Researcher: The target is the mRNA interferase MazF from Actinomycetes: MRGDVYRLRAPKATQGHEQRGPRYAVVVQTDRFALSTLLVAPTSTSVTPTVFRPRISLNGTTTYVLVEQTTAVNADTRLGDFAGRLEPGELTDVDAALRLVLDLR

The starting antibody Fv, numbered sequentially along each chain, is: VH: QVQLQQSGPRLVRPSQTLSLTCAISGDSITKRDIFWSWIRQSPSRGLEWLGRTLYFNSPYNYYAVSVKSRITVNPDTSRNQFTLQLNSVTPEDTALYYCARQTESNDSHGSLMYWGQGTLVTVSS VL: QSALTQPASVSGSPGQSITISCTGTSKDVRSLDMVSWYQQHPDKAPKVLLYDVSKRPSGVSSRFSGSKSGNTASLTISGLQAEDQADYHCSSNFTLTRYVFGGGTKLTVL

Structure prediction before any mutation:
């Protein structure tokens, strides 16, 4: 669950400020609790690189995990097909970035 | 103008702890978006980044995998300095050690703009 | 070995242009970005020539330029001068725990 990557569906009422298209989301929430929502970090190939946007490889394509845009979603309506799982090193990088942007030790 | 002044012993015995200090002038160790780094250089391995500290309300420390089990970087906000401690040294740790100011802001995305003068540390009996 | 590969040495004559390459060598370096170039003269600390692949800090000559194609970054020095004889290092700021230097390139001006 944590470190799984899914296709991220657009919100139902998407307006013209955002370009529609396939995006992905990395699950960052613990499996310890059965909750109605799921914390995910979206990905993008077209952002400015920084140390707190870790690189991952998804189906041969390099993309960036936008940990600063972590949000709660309803998995049934917002998550599509399973797209892969982060390598252990990639998940470690996501963890370090999350600790920094959330001001956690 | 930012200046980094290094100090510390130049000879360390094997199995002991290498300890170096970097004093900062013209800037503050508590400045946001600034990493303070340690780098070493040897003929066999070239330049090698060891770790960095970012201070914002508390220190955030990041270490290279190759030394993670032996390294500590400590900021000292009262003296405006930061230290390197490398435990259990061997002759392979003989190198020229540098501290550096590493900017993570708009203009420099992690480049090492300011370097200390370097300290050659020899590890031998 | 470093995750960034540079040629060990390059040479050129005064007035010529030369290029030094820096190539990512592992799957962890899938897209080379946040590349810096450093010049190091003997017994001196490295000095930044370029950051973010191609940007020059204030005071660095426009003779130094940078580019990237795929997983390879390049430093080009035009109008070679005797003072350009030095070691040149590339680096990348890959992650919070991974700042990596290339192996270095010795430039000889003939």

Modeller: All structures and effects on binding here are computed, and none has been measured.

Researcher: What about light N93L with light L96F? Both original residues touch target V51, and the leucine also meets A96 and L100.

Modeller: That variant is far less likely to bind, by the model, so the start remains the incumbent. No reliable pose emerges, which leaves the cause open.

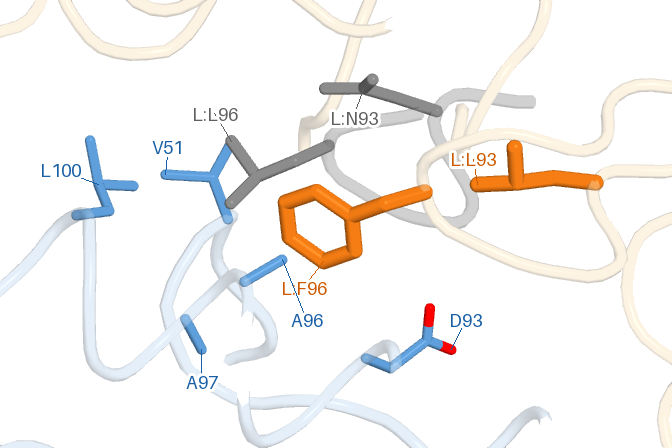
Light N93L and L96F near target V51, A96 and L100, with old side chains gray, new ones orange and target residues blue. These views use one predicted model apiece and draw its polar contacts as dashes; the discussion ignores those that don't recur across predictions.

Researcher: Heavy Y60 hydrogen-bonds to target D103 and rests against R105, while light T95 touches target D93. How do heavy Y60W and light T95S fare?

Modeller: They are predicted to strengthen binding, and both carry forward. Tryptophan gives up the hydrogen bond but spreads across target R99, L100, D103, L104 and R105. Serine hydrogen-bonds to D93, while light N93 loses target V51. The broader ring plausibly buries more surface, though either edit could contribute.

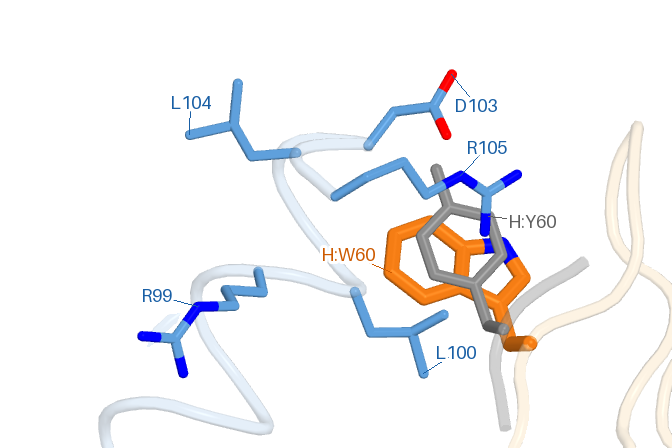
Heavy Y60W with target R99, L100 and D103 to R105.

Researcher: And light S31N with light M34Y? The serine has a backbone hydrogen bond to target R55, and the methionine lies against P49 and T50.

Modeller: The pair comes out behind the incumbent in the prediction. Its placement is too uncertain for contacts to explain why.

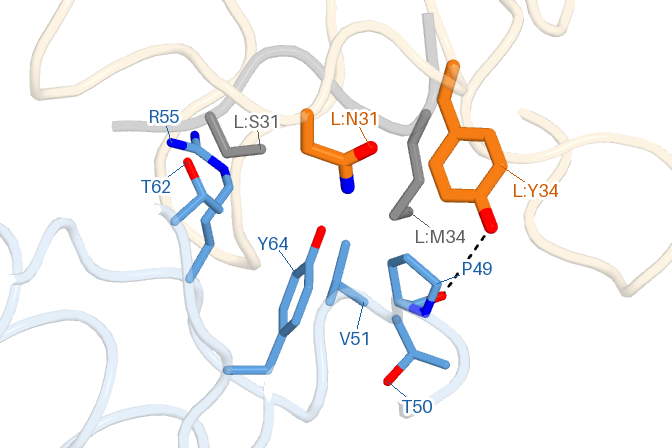
Light S31N and M34Y near target P49, T50 and R55.

Researcher: Light D33 touches target P49 and hydrogen-bonds to Y64; light L96 meets target V51, A96 and L100. What follows from light D33W and L96V?

Modeller: They are predicted to destabilize the complex. Tryptophan covers target P49, T50, R55 and Y64 without the hydrogen bond, and the shorter valine misses L100. The added surface apparently cannot repay those losses.

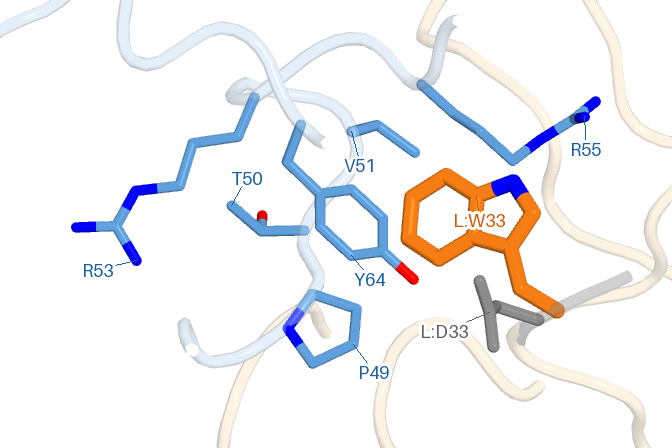
Light D33W among target P49, T50, R55 and Y64.

Researcher: Heavy D33, in CDR-H1, has no consistent target contact. What does heavy D33Y do alone?

Modeller: It is predicted to be helpful and joins the incumbent. Tyrosine settles against target F52, as do heavy F35 and light L96, although light S95 loses its hold on target D93. This edit earns the credit itself, probably by replacing a charge with a ring that helps enclose the nonpolar F52.

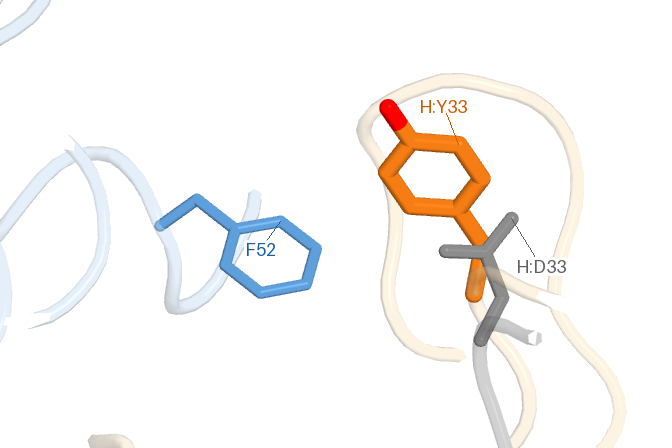
Heavy D33Y beside target F52.

Researcher: Take heavy R52W with heavy D107E. The arginine only grazes target V51, and the aspartate has no regular partner.

Modeller: Binding is predicted to weaken. Tryptophan finds no lasting contact, and glutamate just brushes target P49. Heavy F35 and light L96 both lose target F52, so the edits may disturb the packing around that ring.

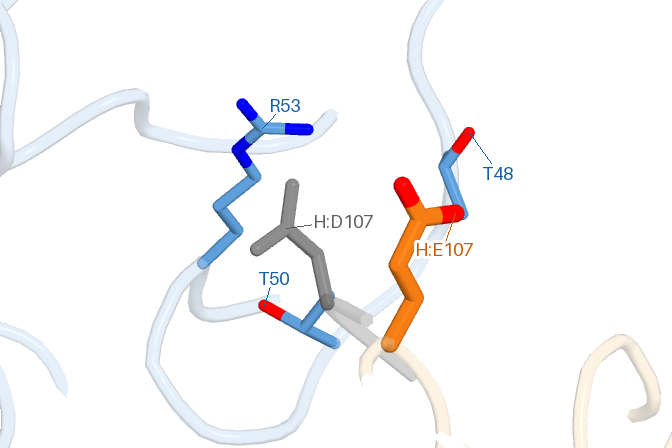
Heavy D107E with target T48, T50 and R53.

Researcher: What of heavy S108M and light S95W? The first serine makes no stable contact, and the second skims target V51 and D93.

Modeller: This variant trails the incumbent in the prediction. Methionine stays unengaged, while tryptophan reaches target V51, R53, P54 and D93. The antibody shifts, gaining some heavy-chain contacts but separating light D33 from target P49 and Y64, and heavy F35 from target F52. Accommodating the bulky ring may cost more than it adds.

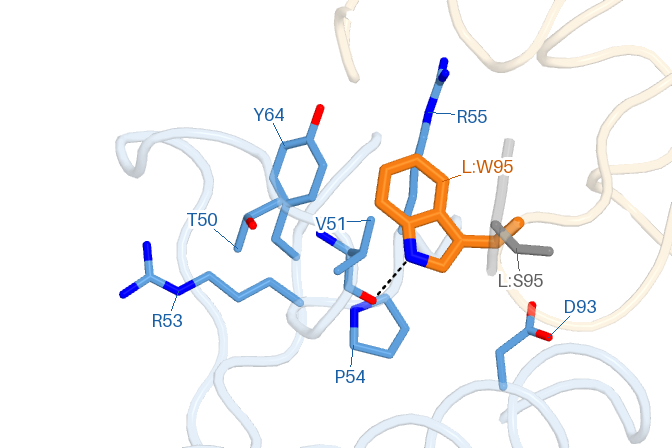
Light S95W near target V51, R53, P54 and D93.

Researcher: Heavy W60 spans target R99, L100 and D103 to R105, whereas light F94 hardly reaches target V51 and R55. How about heavy W60F with light F94I?

Modeller: The pair is predicted to be harmless but no improvement, so the incumbent stays. Phenylalanine keeps target L100, D103 and R105, and isoleucine remains marginal. New contacts elsewhere, including heavy F56 on target L100, may offset the smaller ring.

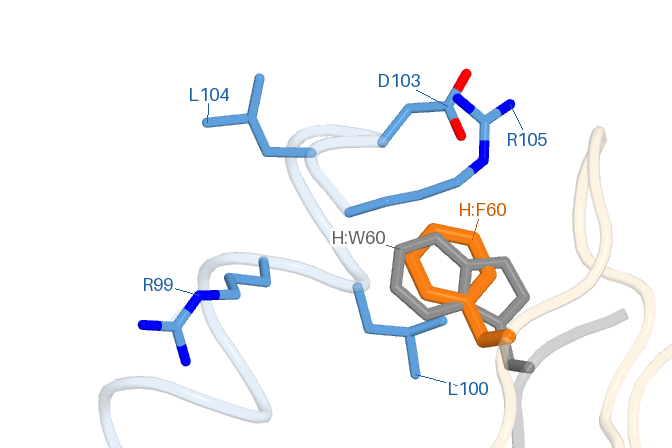
Heavy W60F with target R99, L100 and D103 to R105.

Researcher: Heavy L54 sits against target F52 and L100, and light M34 against target P49 and T50. What happens with heavy L54F and light M34N?

Modeller: Together they are predicted to be harmful. Phenylalanine retains L100 but loses F52, and asparagine leaves P49 and T50 for a faint touch on R55. Either could matter: the rigid ring may fit poorly, and a short amide lacks methionine's nonpolar reach.

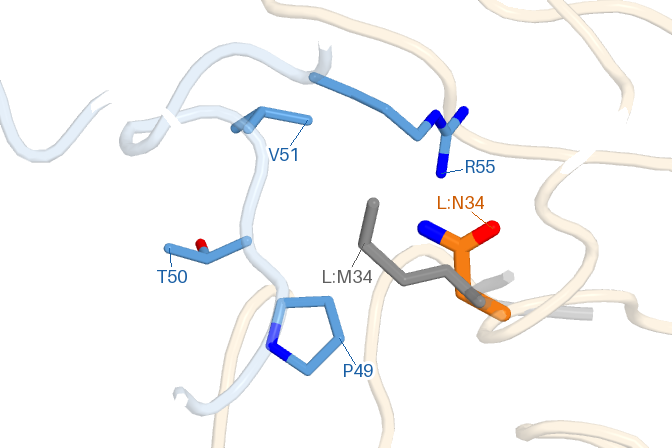
Light M34N near target P49, T50 and R55.

Researcher: Consider heavy F35V with light L96F. Both current residues contact target V51 and F52, with the leucine also on A96 and L100.

Modeller: The prediction puts this variant far behind. Valine loses steady contact, and the new phenylalanine meets target V51, A96 and A97 but neither F52 nor L100. The pose moves, loosening light D33 and M34 too. Disrupted packing around target F52 is a likely cause.

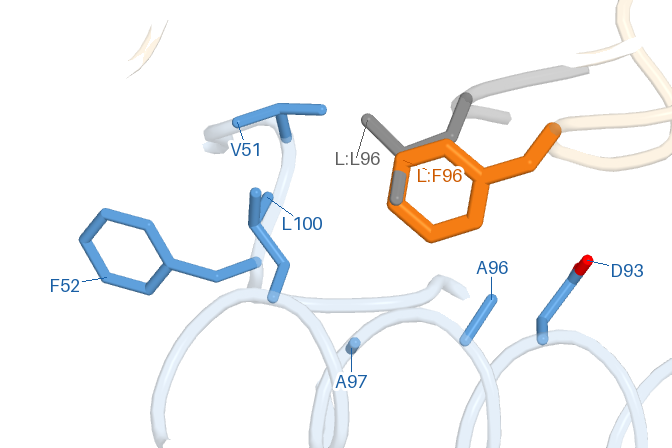
Light L96F among target V51, F52, A96, A97 and L100.

Researcher: And heavy W60V with heavy H109N? The tryptophan covers the target patch from R99 to R105, and the histidine brushes T50.

Modeller: By the model, that variant is less likely to bind. Neither replacement holds a contact, and heavy P59 loses its backbone hydrogen bond to target R105. Valine is probably too small to stand in for a ring here.

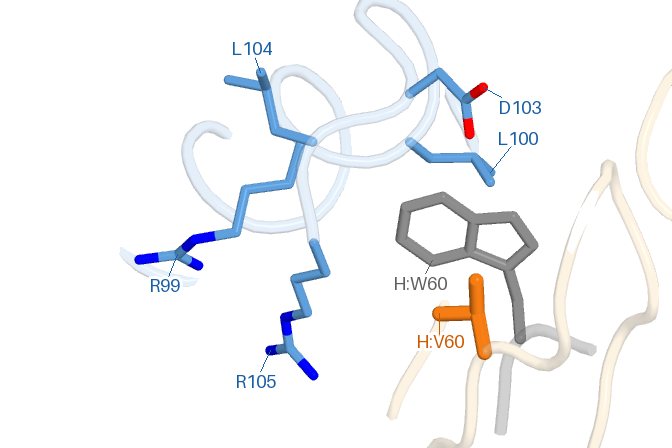
Heavy W60V with target R99, L100 and D103 to R105.

Researcher: Heavy D107 still lacks a partner, and light F94 only skims target V51 and R55. What do heavy D107G and light F94V bring?

Modeller: They are predicted to stabilize the complex, and both are kept. Glycine has no lasting contact, but valine makes a backbone hydrogen bond to target R55. Heavy F56, light S31 and light S95 engage target L100, T62 and D93, respectively. Smaller residues may let the loops settle, though neither edit is isolated.

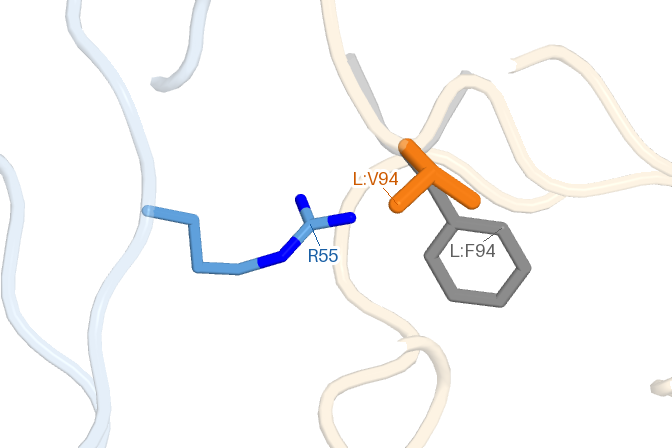
Light F94V beside target R55.

Researcher: What about heavy W60Y and H109Y? The tryptophan holds its patch around target D103, and the histidine now grazes T48 and P49.

Modeller: They come out behind in the prediction. Heavy Y60 hydrogen-bonds to target D103 but misses R99 and L104, heavy Y109 scarcely meets target T50, and heavy P59 loses its bond to target R105. Since phenylalanine at heavy 60 is tolerated in another pairing, ring size alone may not explain this.

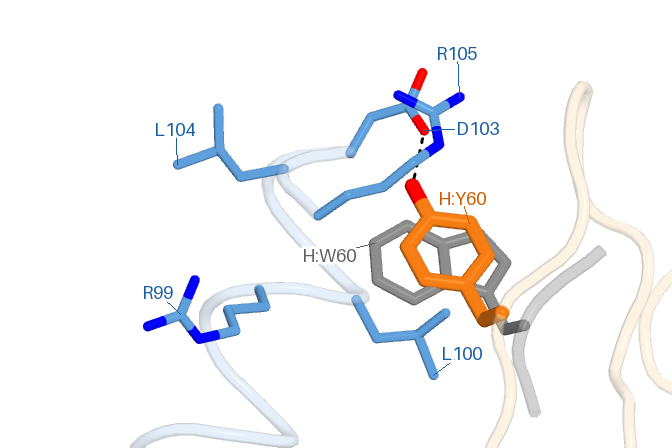
Heavy W60Y with target R99, L100 and D103 to R105.

Researcher: Heavy S58 hydrogen-bonds to target R105. Light D33 touches target P49, forms a salt bridge with R55 and hydrogen-bonds to Y64. How do heavy S58Y and light D33Q compare?

Modeller: They are predicted to weaken binding greatly. Tyrosine bonds to target D103 and leans on R105, but neutral glutamine merely rests against R55. Despite gains nearby in CDR-L1, heavy Y33, F35 and L54 all lose target F52. Both the missing charge pair and that lost packing are plausible causes.

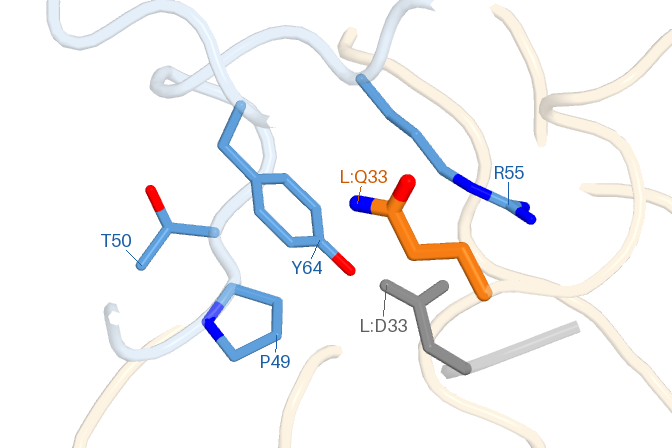
Light D33Q near target P49, R55 and Y64.

Researcher: Suppose heavy P59T accompanies heavy E104H. The proline has a backbone hydrogen bond to target R105, and the glutamate lies along V51 and F52.

Modeller: That is predicted to be very harmful. Threonine preserves the backbone bond, but histidine makes no sustained contact, and light S95 stops packing against target D93. This points toward loss of the glutamate, although replacing a rigid proline could also matter.

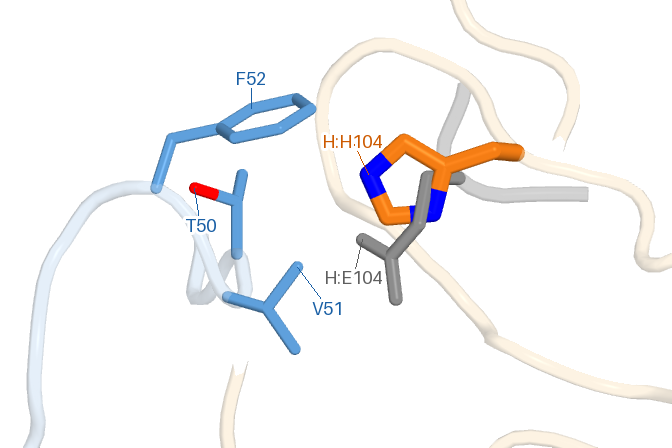
Heavy E104H with target T50, V51 and F52.

Researcher: Heavy L112 has no regular target contact, and light S95 hydrogen-bonds to target D93. What about heavy L112N with light S95A?

Modeller: This variant comes out ahead in the prediction and becomes the incumbent. Asparagine stays unengaged, and alanine only brushes target V51 and D93. However, heavy E104 gains a hydrogen bond to the backbone of target V51, and heavy S105 a backbone bond to target T50. The benefit may be indirect, through a better-seated CDR-H3.

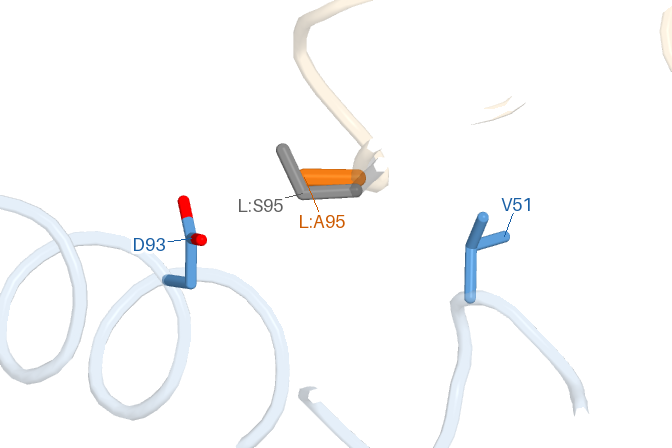
Light S95A near target V51 and D93.

Researcher: Which design leads overall?

Modeller: The one carrying heavy D33Y, Y60W, D107G and L112N, with light F94V and T95A. It has a confidently modelled interface and is predicted to be far more likely to bind than the start: VH: QVQLQQSGPRLVRPSQTLSLTCAISGDSITKRYIFWSWIRQSPSRGLEWLGRTLYFNSPWNYYAVSVKSRITVNPDTSRNQFTLQLNSVTPEDTALYYCARQTESNGSHGSNMYWGQGTLVTVSS VL: QSALTQPASVSGSPGQSITISCTGTSKDVRSLDMVSWYQQHPDKAPKVLLYDVSKRPSGVSSRFSGSKSGNTASLTISGLQAEDQADYHCSSNVALTRYVFGGGTKLTVL

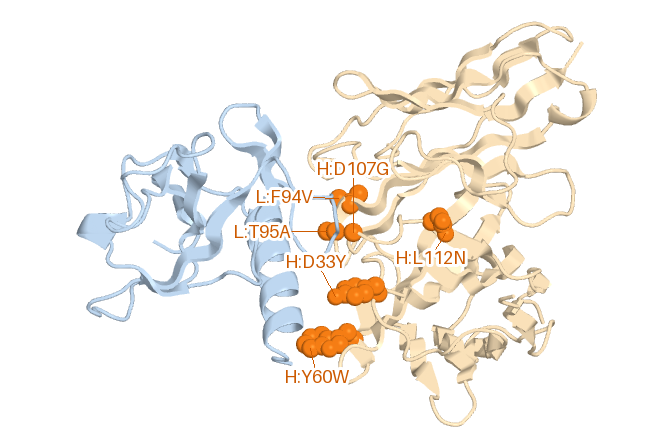
The whole final complex, with the target pale blue, the binder pale orange and side chains that differ from the start as orange spheres.

Researcher: What does this target want from a binder?

Modeller: The predictions favor nonpolar packing around target V51, F52 and L100, with aromatic rings at heavy 33 and 35 and leucines at heavy 54 and light 96. The target's C-terminal patch suits a broad ring at heavy 60, where tryptophan covers most. Polar anchors come from light D33, paired with target R55 and Y64, and heavy E104, bonded to target T50 and V51, while light M34 covers target P49 and T50. Small residues suit light 94 and 95.

The predictions argue against bulky rings at light 95 and 96, a small side chain at heavy 60, and replacing either acidic anchor. Only heavy D33Y is assessed alone, so the other preferences are inferences from paired edits.